# Designing a nanobody against a tail assembly chaperone

The target is a tail assembly chaperone, possibly one domain of the full protein. The site is mostly helical, mixing nonpolar residues (Ile35, Met46, Phe75) with acidic ones (Glu72, Asp73, Glu80), beside a loop carrying Arg39 and Lys40.

Target sequence: MAAKNATPYVHIVEIEGVEKKINLKPFGSVPSGVIRRNRKNPEEGMWEIFEWGAVSEADLAVFDELPLTEVEDLFTAWQEAGQVTVGE

Starting nanobody: QVQLQESGGGLVQAGGSLRLSCAASGNTDLIFAMGWYRQAPGKEREFVAGIRLLVPKYADSVKGRFTISRDNAKNTVYLQMNSLKPEDTAVYYCAARRLLSIDYYWGQGTQVTVSS

Co-folded model of the target and the binder:
């Protein structure tokens, strides 16, 4: 059976009246090195995690159009979706 | 392993202002989000304001009156509270959360009392 986190996390957004998607690798697959290198700078860590997680350059192009508030909401939702032990 | 120290609470008349501060110390690795919650007597603890990057978030009841800011170099978060109302009376708790964790670290709280 494939792991639950093998499917990309999909964010759907409307930009100038057009629905677009951002496909991200499962958050639980984030390399430990990205976390370790950014222990003292988690804001830079967040940016590096998005760069790793974007499935394609097209996903980063859509990401680059997001307002910062939506970026922070996306990060939280993506992180929470990747937590397989959350029963509550 | 992380200690949160609040300061700046006190007694103020309605319409007045207070500024709360919270400094994080100890192992601050991966501290991603910092913010403020409050608890009035007989009520559950509720979100007031928080910041994960540079963009603040606020509970509807405080929007336009409270301003959160963060000094990342000092691992310190501030809450400027203006136009205070008696319903703002509560113990205000600093909270912090690590990246990759759902757990909060909590300060001891600081009392804010707004008299009419």
């Amino acid at each position: 059976m494939a792991a639950k986190n093998a499917t990309p996390y999909v964010h759907i957004v409307e930009i100038e009246g057009v629905e677009k998607k951002i496909n991200l690798k499962p958050f639980g697959s984030v390399p430990s090195g990205v976390i370790r290198r950014n222990r003292k700078n988690p804001e830079e860590g967040m940016w590096e995690i998005f760069e790793w997680g974007a499935v394609s350059e097209a996903d980063l192009a859509v990401f680059d159009e997001l307002p910062l508030t939506e970026v922070e909401d996306l990060f939280t939702a993506w992180q929470e979706a990747g937590q397989v032990t959350v029963g509550e | 392993q992380v200690q949160l120290q609040e300061s700046g609470g006190g007694l103020v008349q309605a319409g007045g202002s207070l500024r709360l501060s919270c400094a994080a110390s100890g192992n601050t690795d991966l501290i991603f989000a910092m913010g403020w919650y409050r608890q009035a007597p007989g009520k559950e603890r509720e979100f007031v304001a928080g910041i994960r990057l540079l963009v603040p978030k606020y509970a509807d009841s405080v929007k336009g009156r409270f301003t959160i800011s963060r000094d990342n170099a000092k691992n310190t978060v501030y809450l400027q509270m203006n136009s205070l109302k008696p319903e703002d009376t509560a113990v205000y708790y600093c909270a912090a959360r690590r990246l990759l964790s759902i757990d909060y670290y909590w300060g001891q709280g600081t009392q804010v009392t707004v008299s009419s």

Numbering is sequential along each chain, not by an antibody scheme. All structures and binding effects here are computed, not measured. Each mutant carries replacements in the binder and is compared with the baseline, the best design so far.

## 1. Positions 29 and 31

Problem: Do Asp29 to Tyr and Ile31 to Val compromise predicted binding?

Solution: Yes, severely, and the baseline stays. In CDR1, Asp29 forms salt bridges with target Arg39 and Lys40, while Ile31 only grazes target Pro42. Uncharged tyrosine cannot keep those bridges, but the mutant has no reliable pose, so the cause is uncertain.

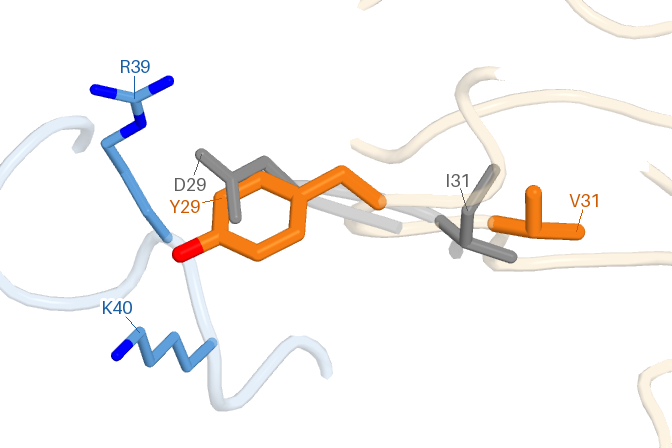
Asp29 to Tyr and Ile31 to Val near target Arg39 and Lys40, with old side chains gray, new ones orange and target residues blue. Here and below, any dashes link polar atoms that lie close in one sampled model; the description keeps to bonds found in a majority of the models.

## 2. Positions 55 and 102

Problem: Suppose someone swaps Val55 to Thr and Ile102 to Val. Is that an upgrade?

Solution: No, the prediction is a wash, and neither is kept. In CDR2, threonine trades packing on target Leu68 and Thr69 for hydrogen bonds to target Glu72. In CDR3, Val102 engages target Gln83 more closely. Binder Phe32 loses contact with target Pro42 and Met46, perhaps offsetting these gains.

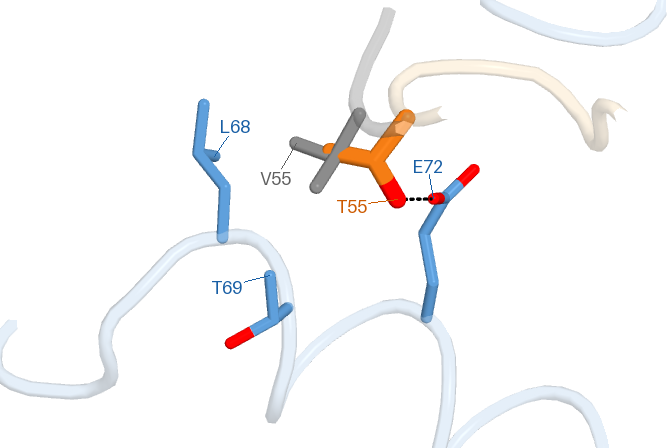
Val55 to Thr near target Leu68, Thr69 and Glu72.

## 3. Position 30

Problem: Is there any binding benefit from Leu30 to Glu?

Solution: None. It is a predicted liability and is dropped. Leu30 packs on target Ile35 and Arg39 and shares a backbone hydrogen bond with the latter. A long, charged side chain may fit poorly here despite the nearby arginine, though no dependable pose confirms this.

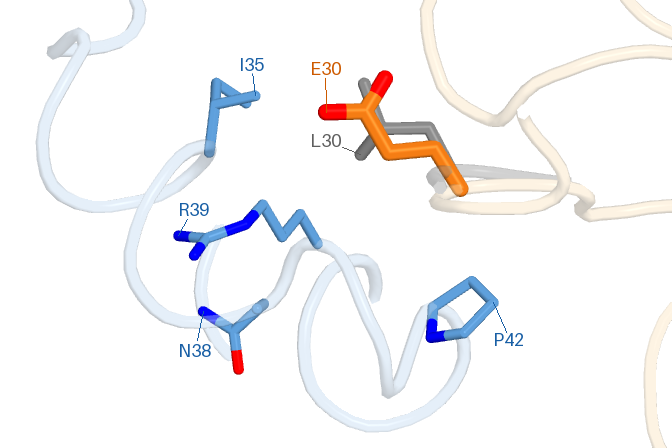
Leu30 to Glu near target Ile35, Arg39 and Pro42.

## 4. Positions 55, 56 and 101

Problem: I need to at least match the baseline. Does Val55 to Thr with Pro56 to Thr and Ser101 to Gly clear that bar?

Solution: Yes, it surpasses it in predicted binding and becomes the baseline. Thr55, valine-shaped but with a hydroxyl, keeps the packing on target Leu68 and Thr69 while hydrogen bonding to Glu72. Gly101 gains a backbone hydrogen bond to target Gln79. Position 56 makes no stable contact either way. The credit cannot be divided.

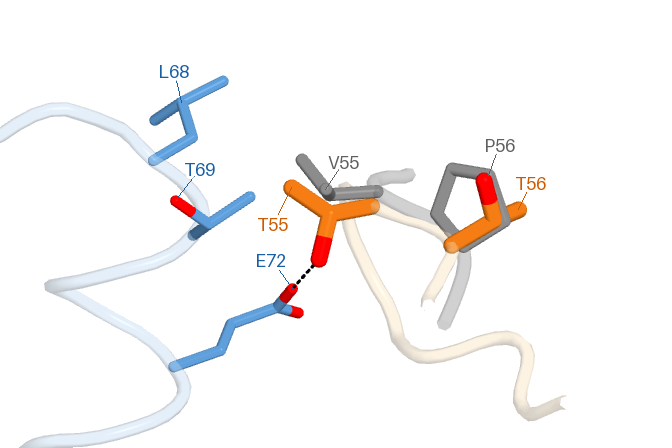
Val55 to Thr and Pro56 to Thr near target Leu68, Thr69 and Glu72.

## 5. Positions 29, 54 and 99

Problem: How does a mutant with Asp29 to Arg, Leu54 to Val and Leu99 to Arg compare with the baseline?

Solution: Its predicted affinity falls far short, with no trustworthy pose, and it is discarded. Each replacement could hurt. Arg29 brings like charge to aspartate's partner, target Lys40. Valine shortens a leucine that touches target Glu43, Met46, Trp47, Leu68 and Glu72. Arg99 puts charge where leucine packs on target Met46, Ile49 and Phe75.

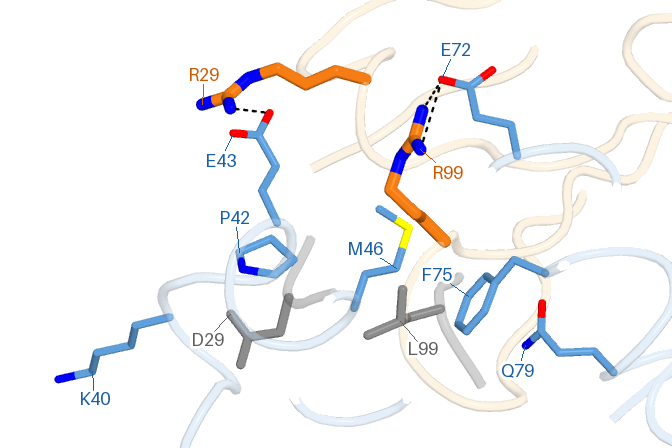
Leu99 to Arg and Asp29 to Arg with target Lys40, Met46 and Phe75.

## 6. Positions 29 and 30

Problem: Is binding better or worse after Asp29 to Leu and Leu30 to Asp?

Solution: Neither, it is expected to be similar, so the baseline stands. Leu29 still packs on target Lys40 without the salt bridge. Asp30 loses the backbone bond to target Arg39 and only brushes it and Pro42. The bridge thus seems dispensable, at least with an acid next door.

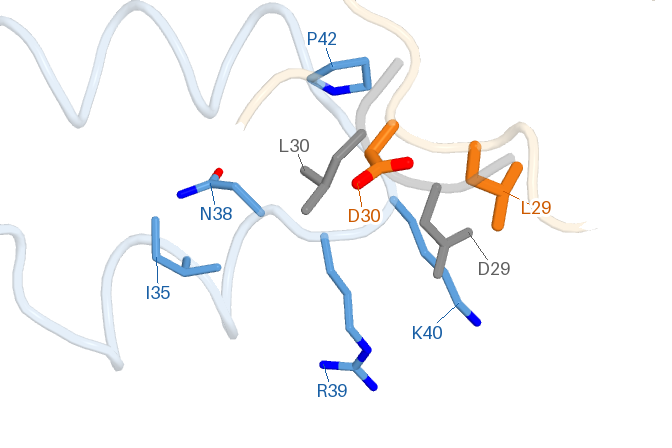
Leu30 to Asp and Asp29 to Leu near target Arg39, Lys40 and Pro42.

## 7. Positions 29, 52 and 55

Problem: Do Asp29 to Tyr, Arg52 to Gln and Thr55 to Ser compromise binding?

Solution: Yes, heavily in the prediction, and none is kept. Neutral glutamine cannot reproduce Arg52's salt bridges to target Glu72 and Asp73. Serine lacks a methyl group for packing near target Leu68, and Tyr29 gives up the charge pairing with target Lys40. No reliable pose emerges, and the three effects cannot be separated.

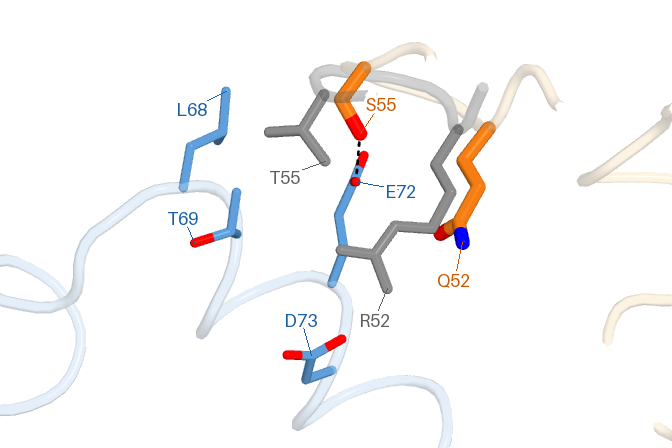
Arg52 to Gln and Thr55 to Ser near target Leu68, Glu72 and Asp73.

## 8. Position 32

Problem: Suppose we swap Phe32 to His. Would that be an upgrade?

Solution: No, it is a predicted downgrade, so phenylalanine stays. This CDR1 ring packs on target Glu72 and Phe75, whereas histidine retains only Phe75. Binder Leu99 also loses target Met46. A smaller, more polar ring probably fills this space less well.

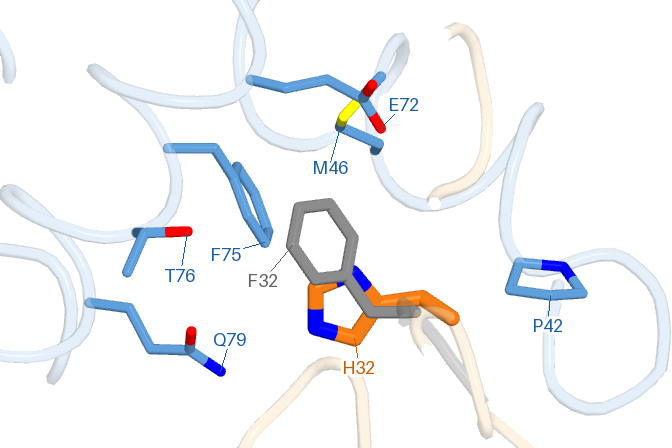
Phe32 to His near target Met46, Glu72 and Phe75.

## 9. Positions 30 and 102

Problem: Is there any benefit from Leu30 to Asn with Ile102 to Val?

Solution: Yes, a predicted binding benefit, making this the baseline. Asn30 still packs on target Arg39 but loses the backbone bond and the contact with target Pro42. Val102 keeps target Gln79 and exchanges Glu80 for Gln83, while binder Phe32 gains target Met46. A compact amide may suit the polar loop, though neither replacement is tested alone.

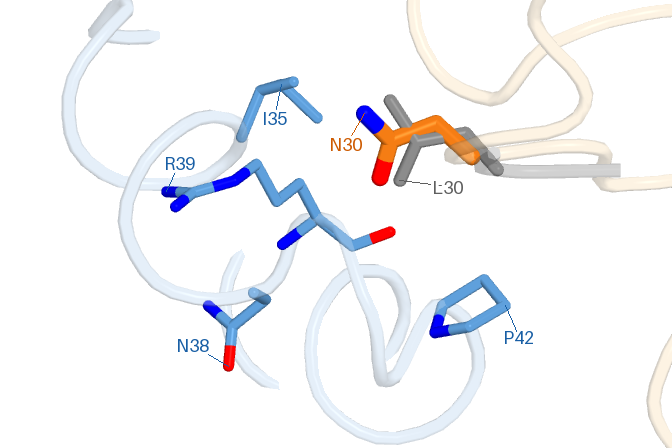
Leu30 to Asn near target Ile35, Arg39 and Pro42.

## 10. Positions 31 and 53

Problem: I need something as good as the baseline. Does Ile31 to Leu with Leu53 to Met qualify?

Solution: No, its predicted binding falls far short, and it is set aside. Position 31 still just skims target Pro42. Met53 keeps target Pro42 and the backbone bond to Glu72 but trades Met46 for Glu43. Binder Arg98 loses its backbone bond to target Gln79. These modest shifts hardly explain so large a drop.

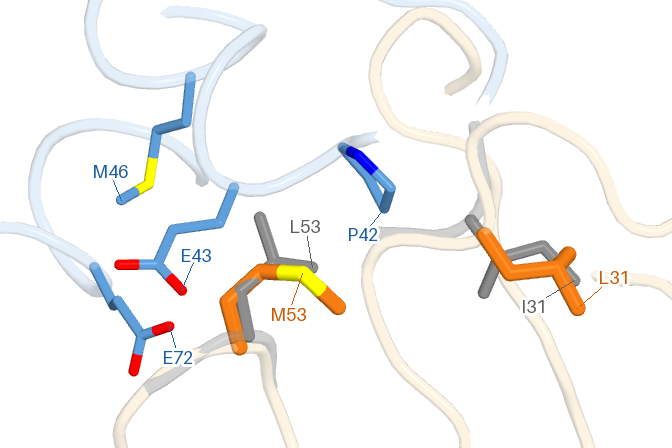
Leu53 to Met and Ile31 to Leu near target Pro42, Glu43 and Met46.

## 11. Positions 29 and 32

Problem: I would like to know how Asp29 to Asn with Phe32 to Trp compares with the baseline.

Solution: It trails far behind in predicted affinity and is not kept. Asn29 packs on target Arg39, which aspartate only grazes in this baseline. Trp32 keeps target Glu72 and Phe75, adds Thr76 and Gln79, and loses Met46. The larger ring may crowd the interface, although the lost charge at 29 could also matter.

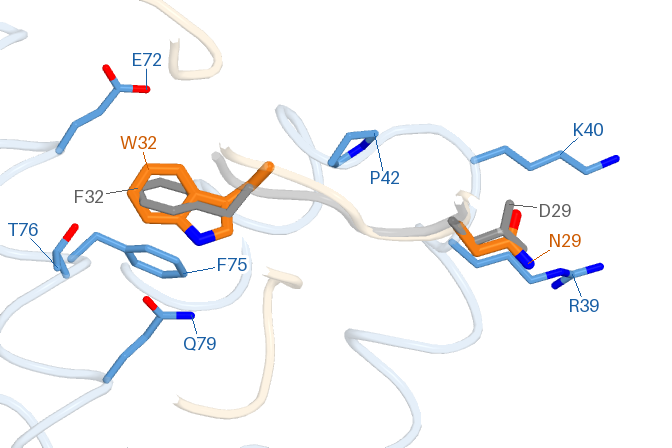
Phe32 to Trp and Asp29 to Asn with target Arg39, Phe75, Thr76 and Gln79.

## 12. Positions 53, 97 and 100

Problem: Is binding better or worse after Leu53 to Pro, Arg97 to Lys and Leu100 to Val?

Solution: Neither, it is modelled as similar, and the baseline remains. Pro53 exchanges target Pro42, Met46 and the Glu72 backbone bond for Glu43. Lys97 loses the hydrogen bond to target Gln79 and the salt bridge to Glu80. Val100 keeps target Phe27 and Ile35 but loses Val30. The contacts leave this tolerance unexplained.

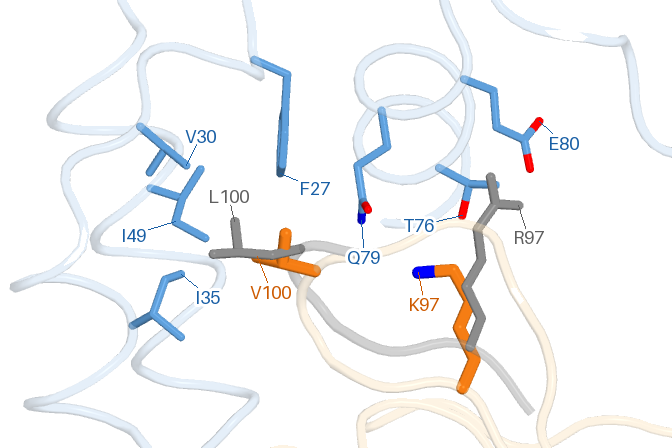
Leu100 to Val and Arg97 to Lys with target Phe27, Ile35, Gln79 and Glu80.

## 13. Positions 54 and 100

Problem: Do Leu54 to Pro and Leu100 to Val compromise binding?

Solution: Yes, the predicted loss is large, and both are dropped. Pro54 retains only target Leu68 of leucine's partners and has no backbone NH to donate to target Glu72. Val100 again loses target Val30. Since mutant 12 tolerates that valine, proline is the likelier cause.

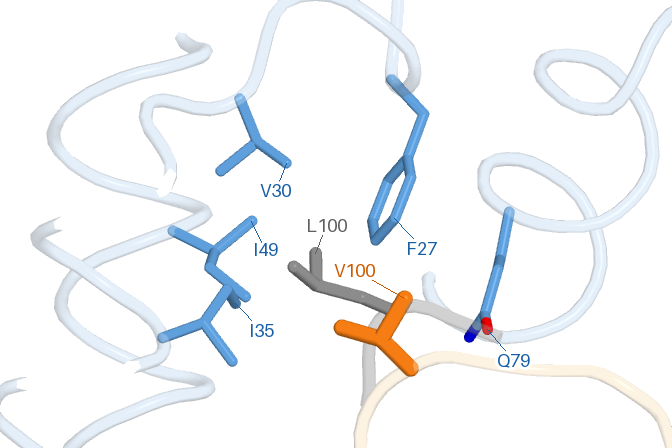
Leu100 to Val near target Phe27, Val30 and Ile35.

## 14. Positions 54, 55 and 100

Problem: Suppose someone swaps Leu54 to Gly, Thr55 to Ile and Leu100 to Phe. Is that an upgrade?

Solution: No, it is a steep predicted downgrade, leaving the baseline unchanged. Gly54 has no lasting target contact. Ile55 packs on target Leu68 and Glu72 but loses threonine's hydrogen bonds. Phe100 loses target Phe27 and Val30 while gaining backbone bonds to Gln79 and Gln83. The weakened CDR2 grip is a plausible cause.

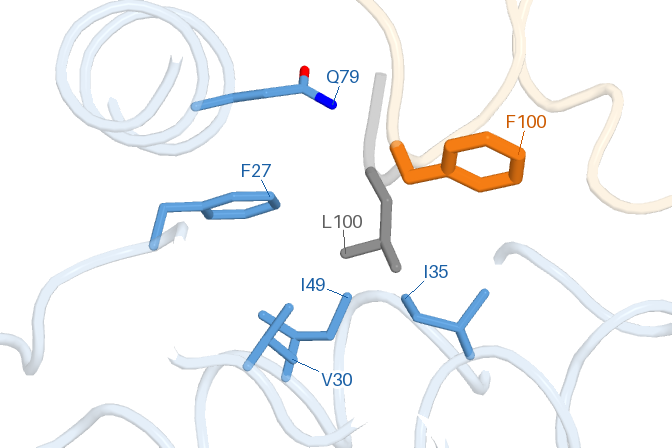
Leu100 to Phe near target Phe27, Ile35 and Gln79.

## 15. Position 100

Problem: Is there any binding benefit from Leu100 to Thr?

Solution: Yes, a predicted one, and this mutant becomes the baseline. Threonine keeps target Ile35 but gives up Phe27 and Val30, so the contacts do not explain the gain. A small, partly polar side chain may simply be easier to accommodate here.

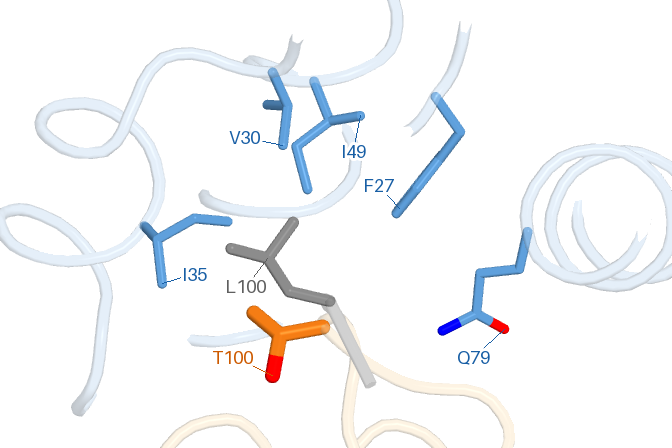
Leu100 to Thr near target Phe27, Val30 and Ile35.

## 16. Positions 98, 99 and 104

Problem: I need to match the baseline. Does Arg98 to Tyr with Leu99 to Met and Tyr104 to Leu clear that bar?

Solution: Yes, its predicted binding surpasses it, and all three carry forward. Tyr98 loses a backbone bond to target Gln79. Met99 keeps its own bond to Gln79 and packs on target Pro42, Met46 and Phe75, losing Gly45. Position 104 makes no steady contact before or after. Flexible methionine may suit this nonpolar patch, but the contacts reveal no clear cause.

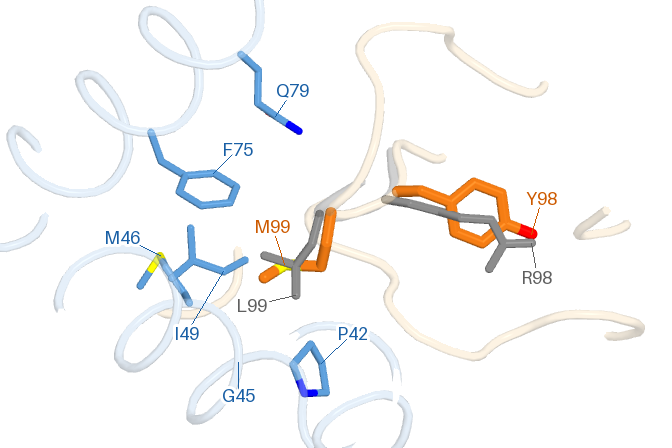
Leu99 to Met and Arg98 to Tyr near target Pro42, Met46, Phe75 and Gln79.

## 17. Positions 30, 98 and 99

Problem: How does a mutant with Asn30 to Leu, Tyr98 to Gly and Met99 to Leu compare with the baseline?

Solution: It falls far short in predicted affinity and is discarded. Leu30 loses the backbone bond that Asn30 makes to target Arg39 in this baseline, and binder Asp29 loses its salt bridge there. Gly98 gains a backbone bond to target Gln79, and Leu99 trades target Pro42 for Gly45 and Ile49. A looser hold on Arg39 or glycine's flexibility may contribute.

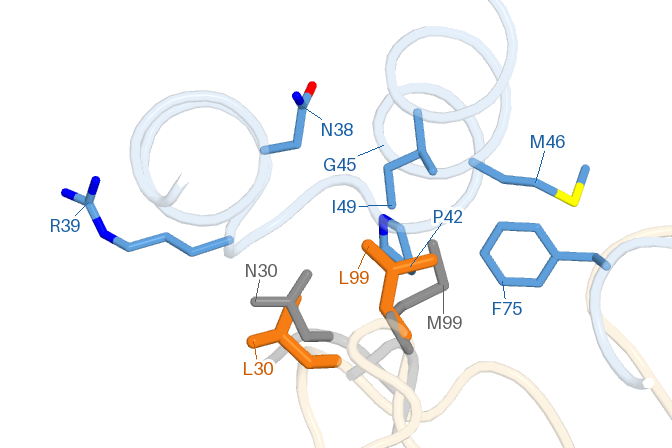
Met99 to Leu and Asn30 to Leu with target Arg39, Pro42, Met46 and Ile49.

## What the target wants

Mutant 16 is the best design, with a confidently modelled interface and far better predicted binding than the start. It accumulates Asn30, Thr55, Thr56, Tyr98, Met99, Thr100, Gly101, Val102 and Leu104.

Final nanobody: QVQLQESGGGLVQAGGSLRLSCAASGNTDNIFAMGWYRQAPGKEREFVAGIRLLTTKYADSVKGRFTISRDNAKNTVYLQMNSLKPEDTAVYYCAARYMTGVDLYWGQGTQVTVSS

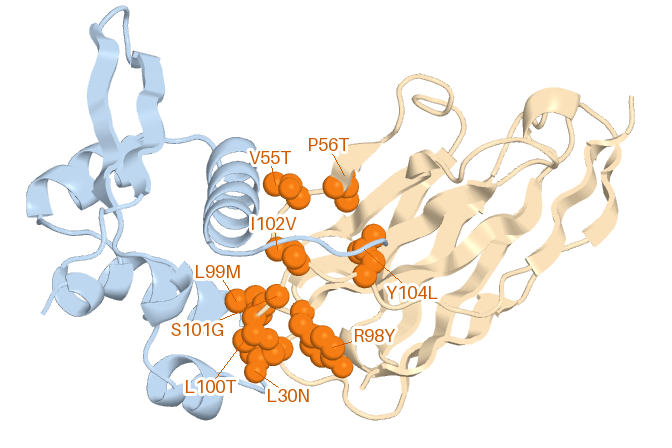
The final complex, with the target pale blue, the binder pale orange and side chains that differ from the start as orange spheres.

In CDR2, the predictions favor a positive Arg52 against target Glu72 and Asp73, nonpolar Leu53 and Leu54 around target Met46, and a hydroxyl-bearing Thr55. The backbones of binder residues 53 to 55 all hydrogen bond to target Glu72.

In CDR1, they favor a medium aromatic ring, Phe32, on target Phe75, with acidic Asp29 and compact, polar Asn30 at the basic loop. In CDR3, they favor nonpolar Met99 on target Met46 and Phe75, small Thr100 by target Ile35, and Arg97, Gly101 and Val102 around target Gln79. The charges at 29 and 97 appear negotiable.

They disfavor Glu30 and His32, each tested alone. From combined replacements, they also caution against shrinking Leu54, neutralizing Arg52, enlarging Phe32, or placing tyrosine at 29 or arginine at 99. Extra contacts alone do not ensure better predicted binding.